Substitutions in a nanobody against a SnoaL-like domain-containing protein

The starting design was a 114-residue nanobody, modelled against a loop-rich face of a SnoaL-like domain-containing protein from Hyphomicrobiales.

Starting nanobody: QVQLQESGGGLVQAGGSLRLSCAASGSVSSDWAMGWYRQAPGKQREFVAISDKKIALEAGSVKGRFTISRDNAKNTVYLQMNSLEPEDTAVYYCNVQSPDPDYWGQGTQVTVSA

Target: MPASTSAAHDILDLYLRGVAPATPTRVWMALHTGDPGADGTANEVSAANWPSYARQDPAAAAAIATGFSAAAGKASSNLKEMLFPENDGAGNVTITHVTIRTHLTSTTAATCKLIGTLIQPKTAEPGDQLKFKIGEVDWSVE

A model of the two together, with the target as the first chain:
């Protein structure tokens, strides 16, 4: 579930064909108001609804490896709070999914690696900032 | 479809400053993120800074010394590099994050001597 199509292809190509994927120099967390699809290309928060919205860096500009714990027990969790900009739109924005991207703005399938469904949706009313506490973004592979 | 012109690299003494520029032309959008990465010999390419219309972010290792800025009308991104150290010696690459493949510049050498 959490691996996008692009990430699944990376895994298969690496272990079955010896083709290593590019190492990301930075990753970003994106917010979605609905199912992003297996490619991660749908339903990201739009500027029309939340003009100041921007993907956030889980490592807060420190070394990339400081954003998430080393994988253990098939899982990895965020080590730092992530705070999104204030919702400066006119209405509520309800987040149901998050994705991990290798690019700040690109929306192509190749740049989406992880897709997650929130256990409970988070709603940003106008003026709110959404926060993800340490450990709240937990990725696991079965 | 997108051409990148980098400039501003060179040799400088420790403590000095340089300003890198990268102008994108062709089928570009001012909405696309532009940034700087660097690669020292024998090392992997490393994130330095990125900017779009909304944010600018510099890597923690260079924060306070390097500042990214951009001129959206010219699709040009700049990297102001102050208080340079020998460890900053690398080839610096401009990157434009288009929705299709990324575009990368040819790189400009920055050499910081002790």
């Amino acid at each position: 579930m959490p691996a996008s199509t692009s990430a699944a292809h990376d895994i298969l190509d690496l272990y079955l064909r010896g083709v290593a994927p590019a190492t990301p120099t930075r990753v970003w967390m994106a917010l979605h108001t609905g199912d992003p699809g297996a490619d991660g290309t749908a339903n990201e928060v739009s500027a029309a609804n939340w003009p100041s919205y921007a993907r956030q860096d889980p490592a807060a500009a420190a070394a990339i490896a400081t954003g998430f714990s080393a994988a253990a027990g098939k899982a990895s969790s965020n080590l730092k709070e992530m705070l999104f900009p204030e919702n400066d739109g006119a209405g509520n924005v309800t987040i149901t999914h998050v994705t991990i991207r290798t690019h700040l703005t690109s929306t192509t399938a190749a740049t989406c690696k992880l897709i997650g469904t929130l256990i409970q949706p988070k709603t940003a009313e106008p003026g709110d900032q959404l926060k993800f506490k340490i450990g709240e973004v937990d990725w696991s592979v079965e | 479809q997108v051409q990148l012109q980098e400039s501003g690299g060179g040799l400088v003494q420790a403590g000095g400053s340089l300003r890198l520029s990268c102008a994108a032309s062709g089928s570009v959008s001012s909405d696309w993120a532009m940034g700087w990465y660097r690669q020292a010999p024998g090392k992997q390419r490393e994130f330095v800074a990125i900017s779009d219309k909304k944010i600018a972010l510099e890597a923690g290792s260079v924060k306070g010394r390097f500042t990214i800025s951009r001129d959206n009308a010219k699709n040009t991104v700049y990297l102001q590099m102050n208080s340079l150290e020998p460890e900053d010696t690398a080839v610096y690459y401009c990157n434009v994050q288009s929705p299709d493949p990324d575009y990368w510049g040819q790189g400009t050498q920055v050499t910081v001597s002790a």

Numbering ran sequentially along each chain, not by an antibody scheme. In CDR2, I50, I55 and L57 together covered target W28 and L104, while Q97, P99 and D102 of CDR3 met the target loop from H103 to T108. A33 of CDR1 rested against the same loop, and framework residues Y37, F47 and G60 met target T25, R26 and A61, respectively.

All structures and effects on binding were computed, not measured. Each variant was compared with the parent sequence, the best design up to that point, and its substitutions were carried forward only if it improved on that parent.

Variant 1. A33E with D100S gave a far lower predicted affinity. Binder A33 had sat against target L104 and T105, whereas binder D100 had only grazed target T108. The variant could not be placed reliably. A glutamate may have been too large for the alanine's space, but its effect was not tested alone.

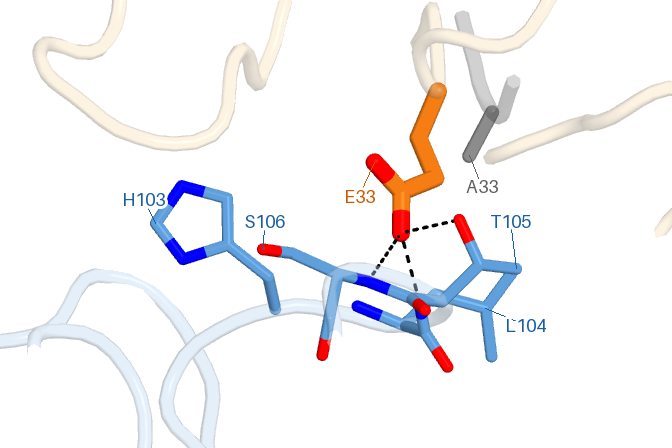
A33E beside target H103 to S106, with the old side chain gray, the new one orange and the target's residues blue. These views use one predicted model apiece and draw its polar contacts as dashes; the discussion ignores those that don't recur across predictions.

Variant 2. With D52Y and Q97E, predicted affinity rose, and both entered the parent sequence. Binder Y52 kept the aspartate's contacts with target L104 and T105 and also reached target A54. Binder E97 retained a hydrogen bond to the target L104 backbone and added bonds to the backbone and side chain of T105, a setting that plausibly suited a carboxylate. Binder K53 also replaced its neighbor K54 in bonding to the backbone of target P51 and Y53. Either substitution could have produced the gain.

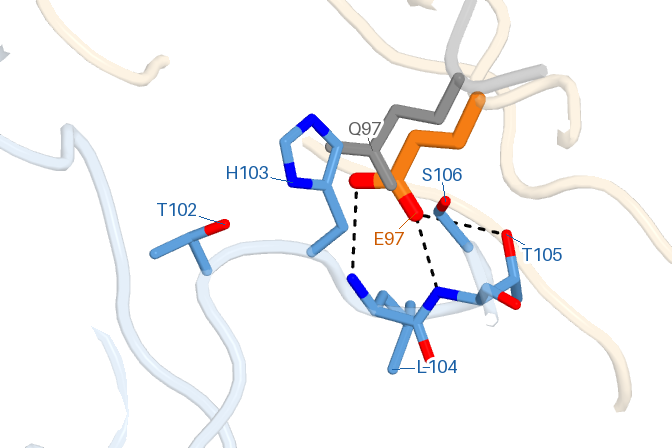
Q97E beside target T102 to S106.

Variant 3. I55L and D102E were favored by the calculation and carried forward. At binder position 55, isoleucine had touched target A54 and L104, whereas leucine touched W28 and L104, perhaps fitting that hydrophobic patch better. Binder E102 hydrogen-bonded to target H103, as the aspartate had. The gain came even though binder A33 lost its close contacts with target L104 and T105.

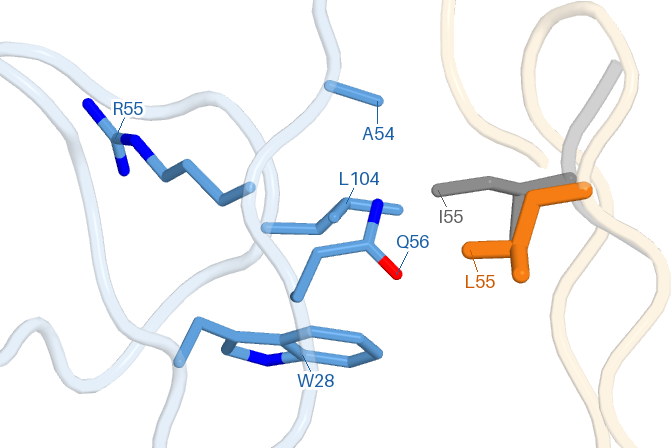
I55L with target W28, A54, R55, Q56 and L104.

Variant 4. Predicted affinity fell after A56K and E102D. In CDR2, neither alanine nor lysine at position 56 made lasting contact with the target, and either acid at binder position 102 bonded to target H103. The contacts did not explain the loss.

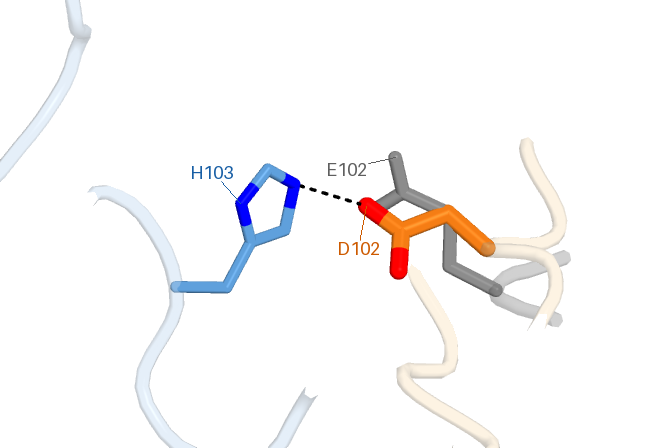
E102D beside target H103.

Variant 5. E58D together with P99Q was disfavored by the calculation. Binder position 58 only brushed target A61 before and after, and binder position 99 stayed at the fringe of target S106 and T107. Losing proline may have loosened CDR3, but the contacts offered no clear cause.

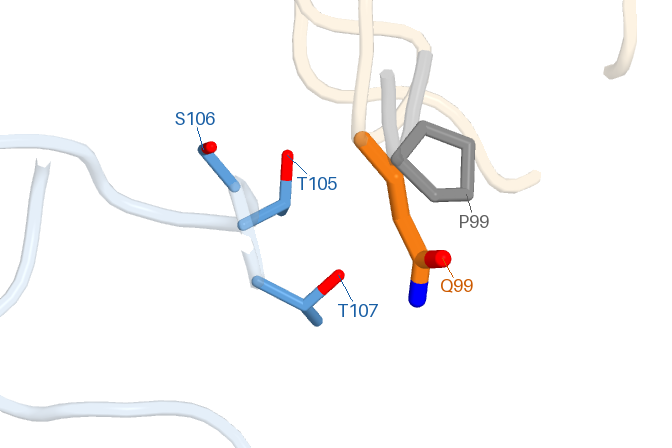
P99Q near target T105, S106 and T107.

Variant 6. For A33N with E97H, predicted affinity was much lower, and no dependable arrangement of the complex emerged. Binder A33 had been in only slight contact, but E97 had hydrogen-bonded to target L104 and T105. A histidine ring probably could not reproduce the carboxylate's bonds, though the larger residue at 33 may also have interfered.

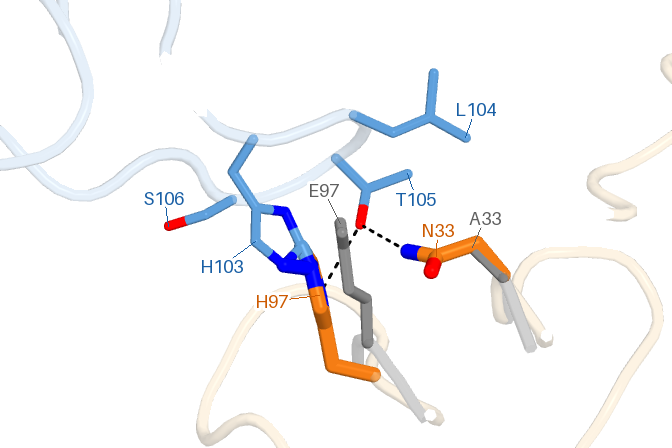
E97H and A33N beside target H103 to S106.

Variant 7. P99Y and E102Y, both in CDR3, lowered predicted affinity sharply. Binder Y99 gained a backbone hydrogen bond to target S106, while binder Y102 lay against target H103 without the glutamate's hydrogen bond. Losing that bond, the negative charge or the proline's rigidity may have outweighed the new contacts.

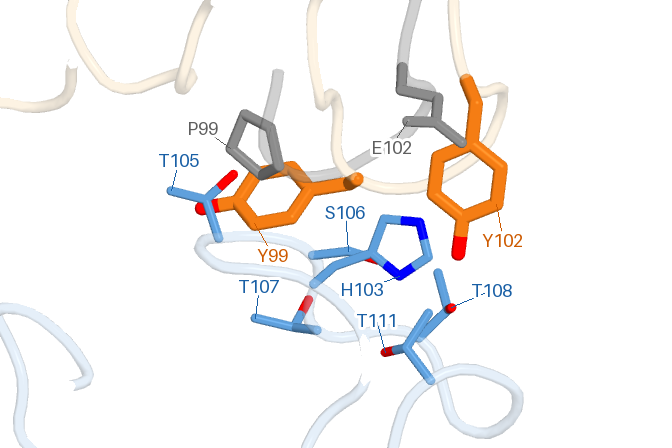
P99Y and E102Y with target H103, T105 to T108, and T111.

Variant 8. Y52A with E97Y was strongly disfavored, and the model could not settle the nanobody on the target. The pair removed the ring that had covered target A54, L104 and T105, along with the carboxylate bonded to the latter two. Either loss could have been responsible.

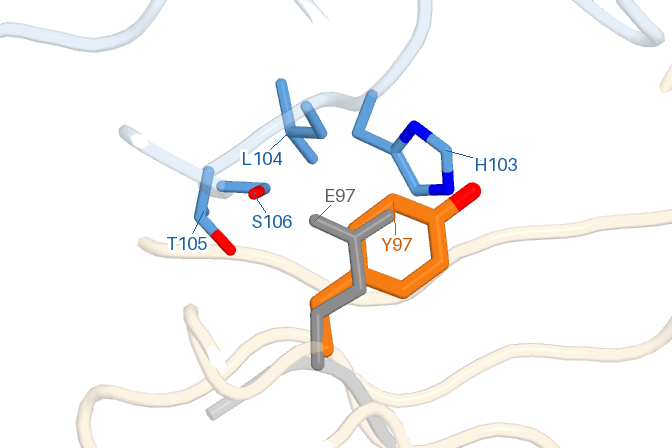
E97Y beside target H103 to S106, with the variant laid onto the parent's pose.

Variant 9. After Y52I and L55I, predicted affinity fell steeply, leaving the placement uncertain. Both binder positions had contacted target L104. Isoleucine at 55 had been accommodated in earlier parents, so suspicion fell more on position 52, where a branched side chain replaced a flat ring, although that change was not isolated.

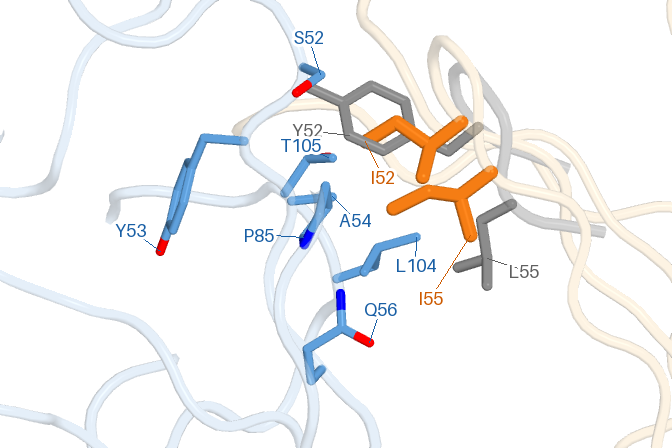
Y52I and L55I with target S52, Y53, A54, Q56, P85, L104 and T105.

Variant 10. A33Y plus Y52F produced a large drop in predicted affinity and no trustworthy model of the complex. Phenylalanine kept the ring at binder position 52 and lost only the hydroxyl, while tyrosine at 33 added considerable bulk near target L104 and T105. Crowding was a plausible cause, but a role for the hydroxyl could not be excluded.

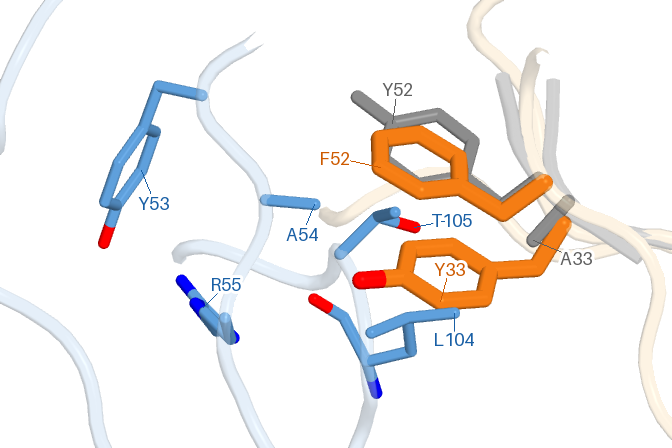
Y52F and A33Y with target Y53, A54, R55, L104 and T105, overlaid on the parent's pose.

Variant 11. With Y52W and D100L, predicted affinity was far lower. Binder W52 still met target A54, L104 and T105, but binder K53 lost its contacts with target S52 and Y53, and binder L57 left target D57. The larger ring may have displaced its neighbors. In CDR3, L100 only skimmed target T108, against which the aspartate had rested.

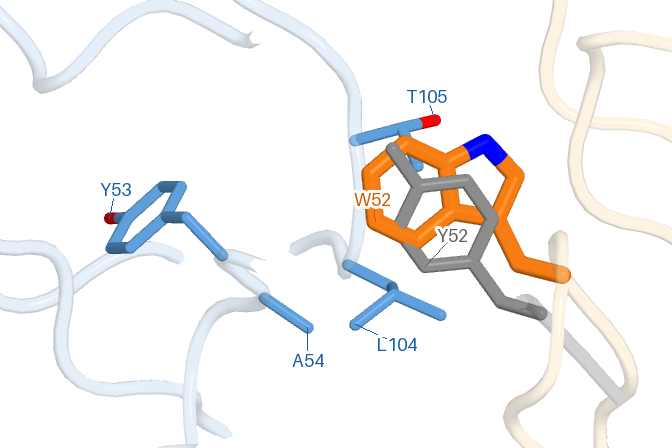
Y52W among target Y53, A54, L104 and T105.

Variant 12. I50R and D100N were heavily disfavored, and the variant's position on the target was unresolved. Binder I50 had lain against target W28 and L104, a nonpolar patch likely to suit a long, charged arginine poorly. The second substitution also removed a negative charge beside target T108.

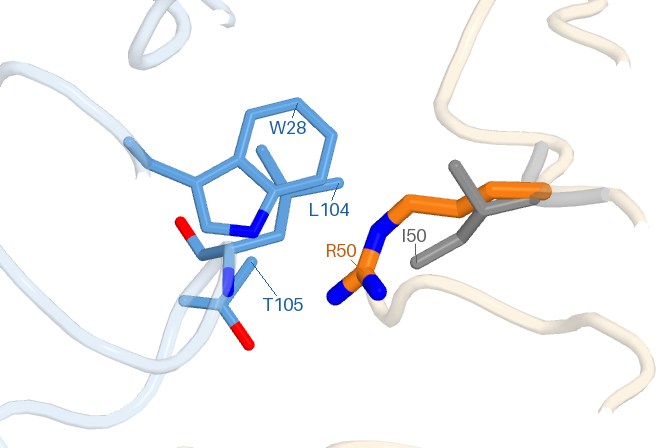
I50R with target W28, L104 and T105, superposed on the parent's pose.

Variant 13. A56V with S98T gave a higher predicted affinity, and this variant became the parent sequence. Neither binder position made steady contact with the target before or after, so direct contacts did not account for the gain. Valine and threonine branch close to the backbone and restrict its motion, which might have steadied CDR2 or CDR3.

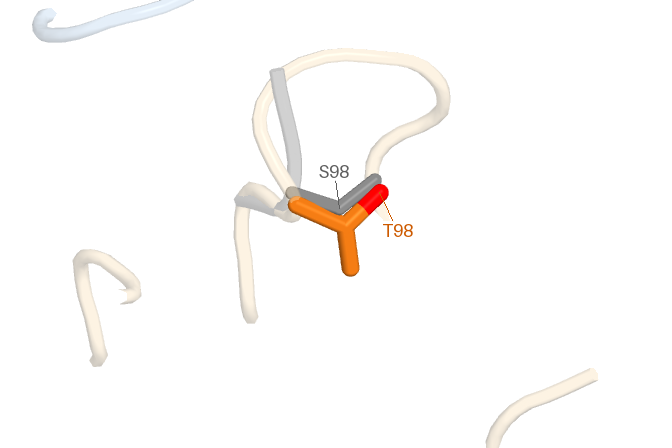
S98T, with no target residue close enough to be drawn.

Variant 14. L55V and E97D shortened two side chains, and predicted affinity fell a long way. Binder V55 gave up target W28 and L104 and only grazed target A54 to Q56. Binder D97 still bonded to the backbone of target L104 and T105, but no longer to that of S106, and binder D100 also lost target S106. Reach seemed to matter at one or both sites.

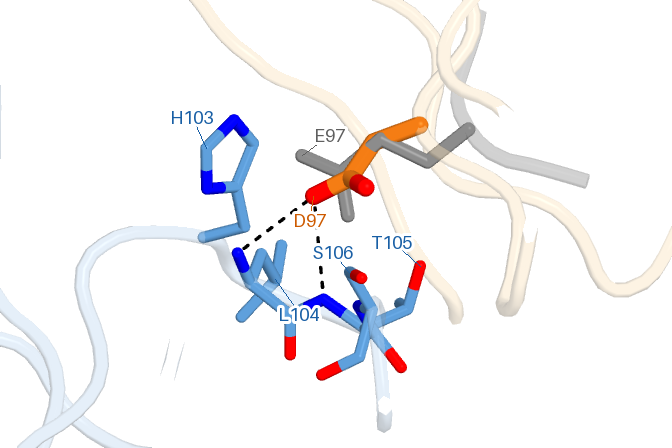
E97D beside target H103 to S106.

Variant 15. The pair L57Y and D100N had a much lower predicted affinity. Binder Y57 kept the leucine's contacts with target W28, D57 and A61 and added hydrogen bonds to the last two. In this parent, however, binder D100 had bonded to target S106 and T107 and touched T108, and asparagine held none of these contacts. That loss was the likelier cause.

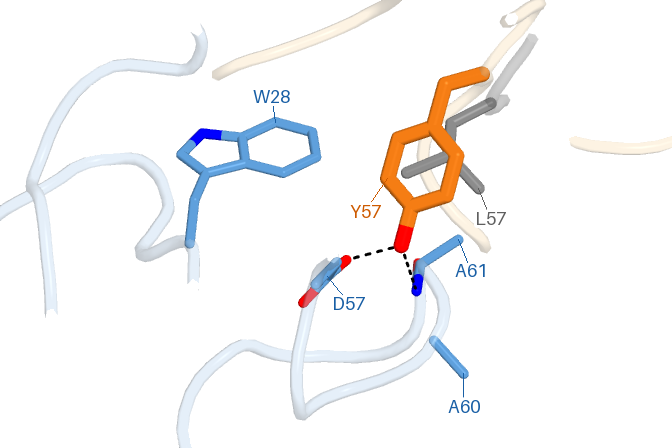
L57Y with target W28, D57, A60 and A61.

Variant 16. D100P combined with E102Y was strongly disfavored by the calculation. Binder P100 touched target T108 but lacked the aspartate's hydrogen bonds. Binder Y102 bonded to target S106 instead of H103, and binder E97 lost its bond to the S106 backbone. Removing both acids apparently disrupted the polar network along this loop.

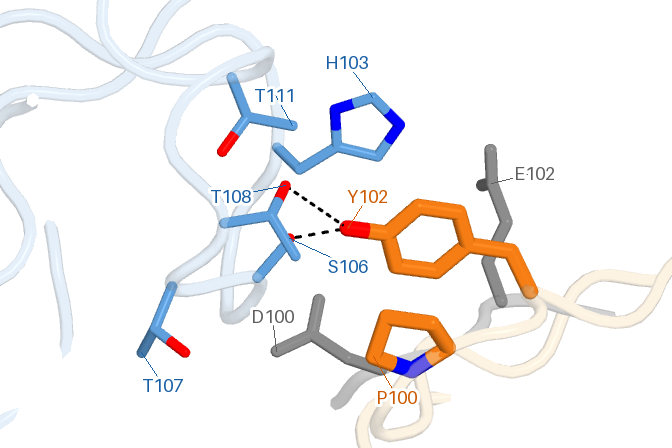
D100P and E102Y with target H103, S106, T107, T108 and T111.

Variant 17. L57I and P99V reduced predicted affinity greatly. Binder I57 kept target W28 and A61 but lost target D57. Binder V99 lay against target T107 rather than T105, and the adjacent D100 lost its hydrogen bonds to T107. This suggested that proline had helped position the aspartate.

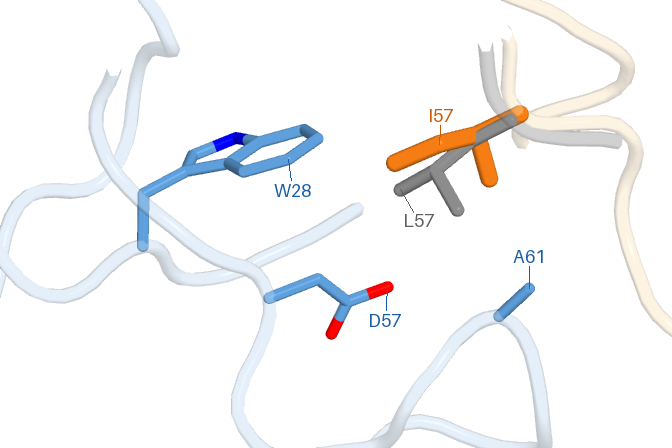
L57I among target W28, D57 and A61.

Variant 18. With I50V and L57F, predicted affinity was lower. The shorter binder V50 retained target L104 but no longer reached W28, and binder E97 lay less closely against target L104. Binder F57 added target A60 to the leucine's contacts, but any benefit was evidently too small to compensate.

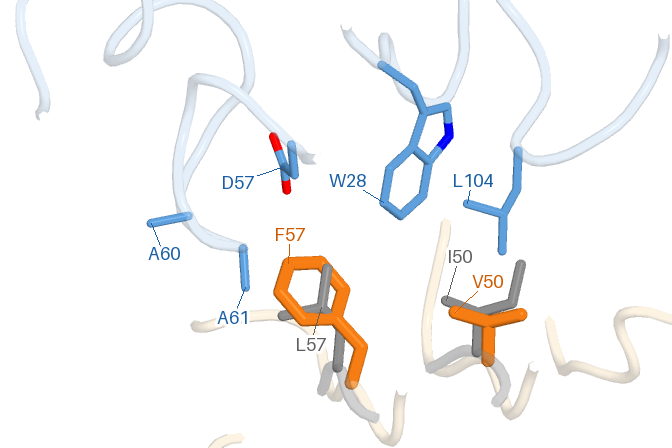
L57F and I50V with target W28, D57, A60, A61 and L104.

The best design overall was variant 13, which carried D52Y, I55L, A56V, Q97E, S98T and D102E. Its predicted affinity was far higher than that of the starting design, and its interface was modelled with confidence.

Final nanobody: QVQLQESGGGLVQAGGSLRLSCAASGSVSSDWAMGWYRQAPGKQREFVAISYKKLVLEAGSVKGRFTISRDNAKNTVYLQMNSLEPEDTAVYYCNVETPDPEYWGQGTQVTVSA

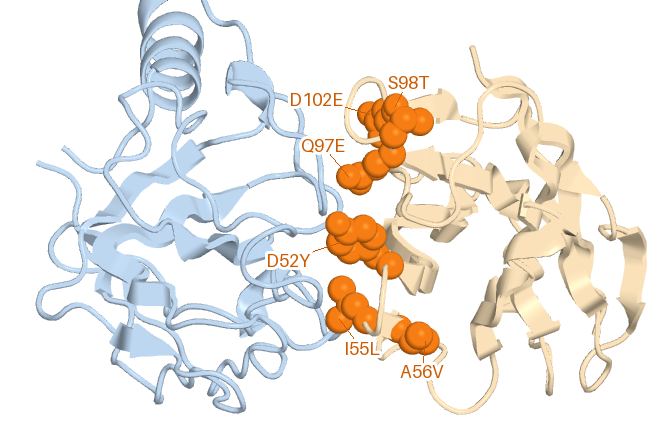
The whole final complex, with the target pale blue, the binder pale orange and the side chains that differ from the start as orange spheres.

Against this target, the predictions favored a hydrophobic CDR2 surface beside an acidic CDR3. In CDR2, that meant aliphatic I50, L55 and L57 around target W28 and L104, Y52 over target A54, L104 and T105, and K53 bonded to the backbone of target P51 and Y53. In CDR3, it meant E97 reaching the backbone of target L104 to S106, D100 bonded to target S106 and T107, and E102 bonded to target H103. Binder P99, V56 and T98 may have supported the loop shapes, while the framework contacts of Y37, F47 and G60 persisted untested.

The calculation disfavored variants with larger residues at binder position 33, arginine at 50, shorter side chains at 50 or 55, or replacements for Y52, L57, P99 or those CDR3 acids. Because substitutions always came in pairs, each single-position preference remained an inference.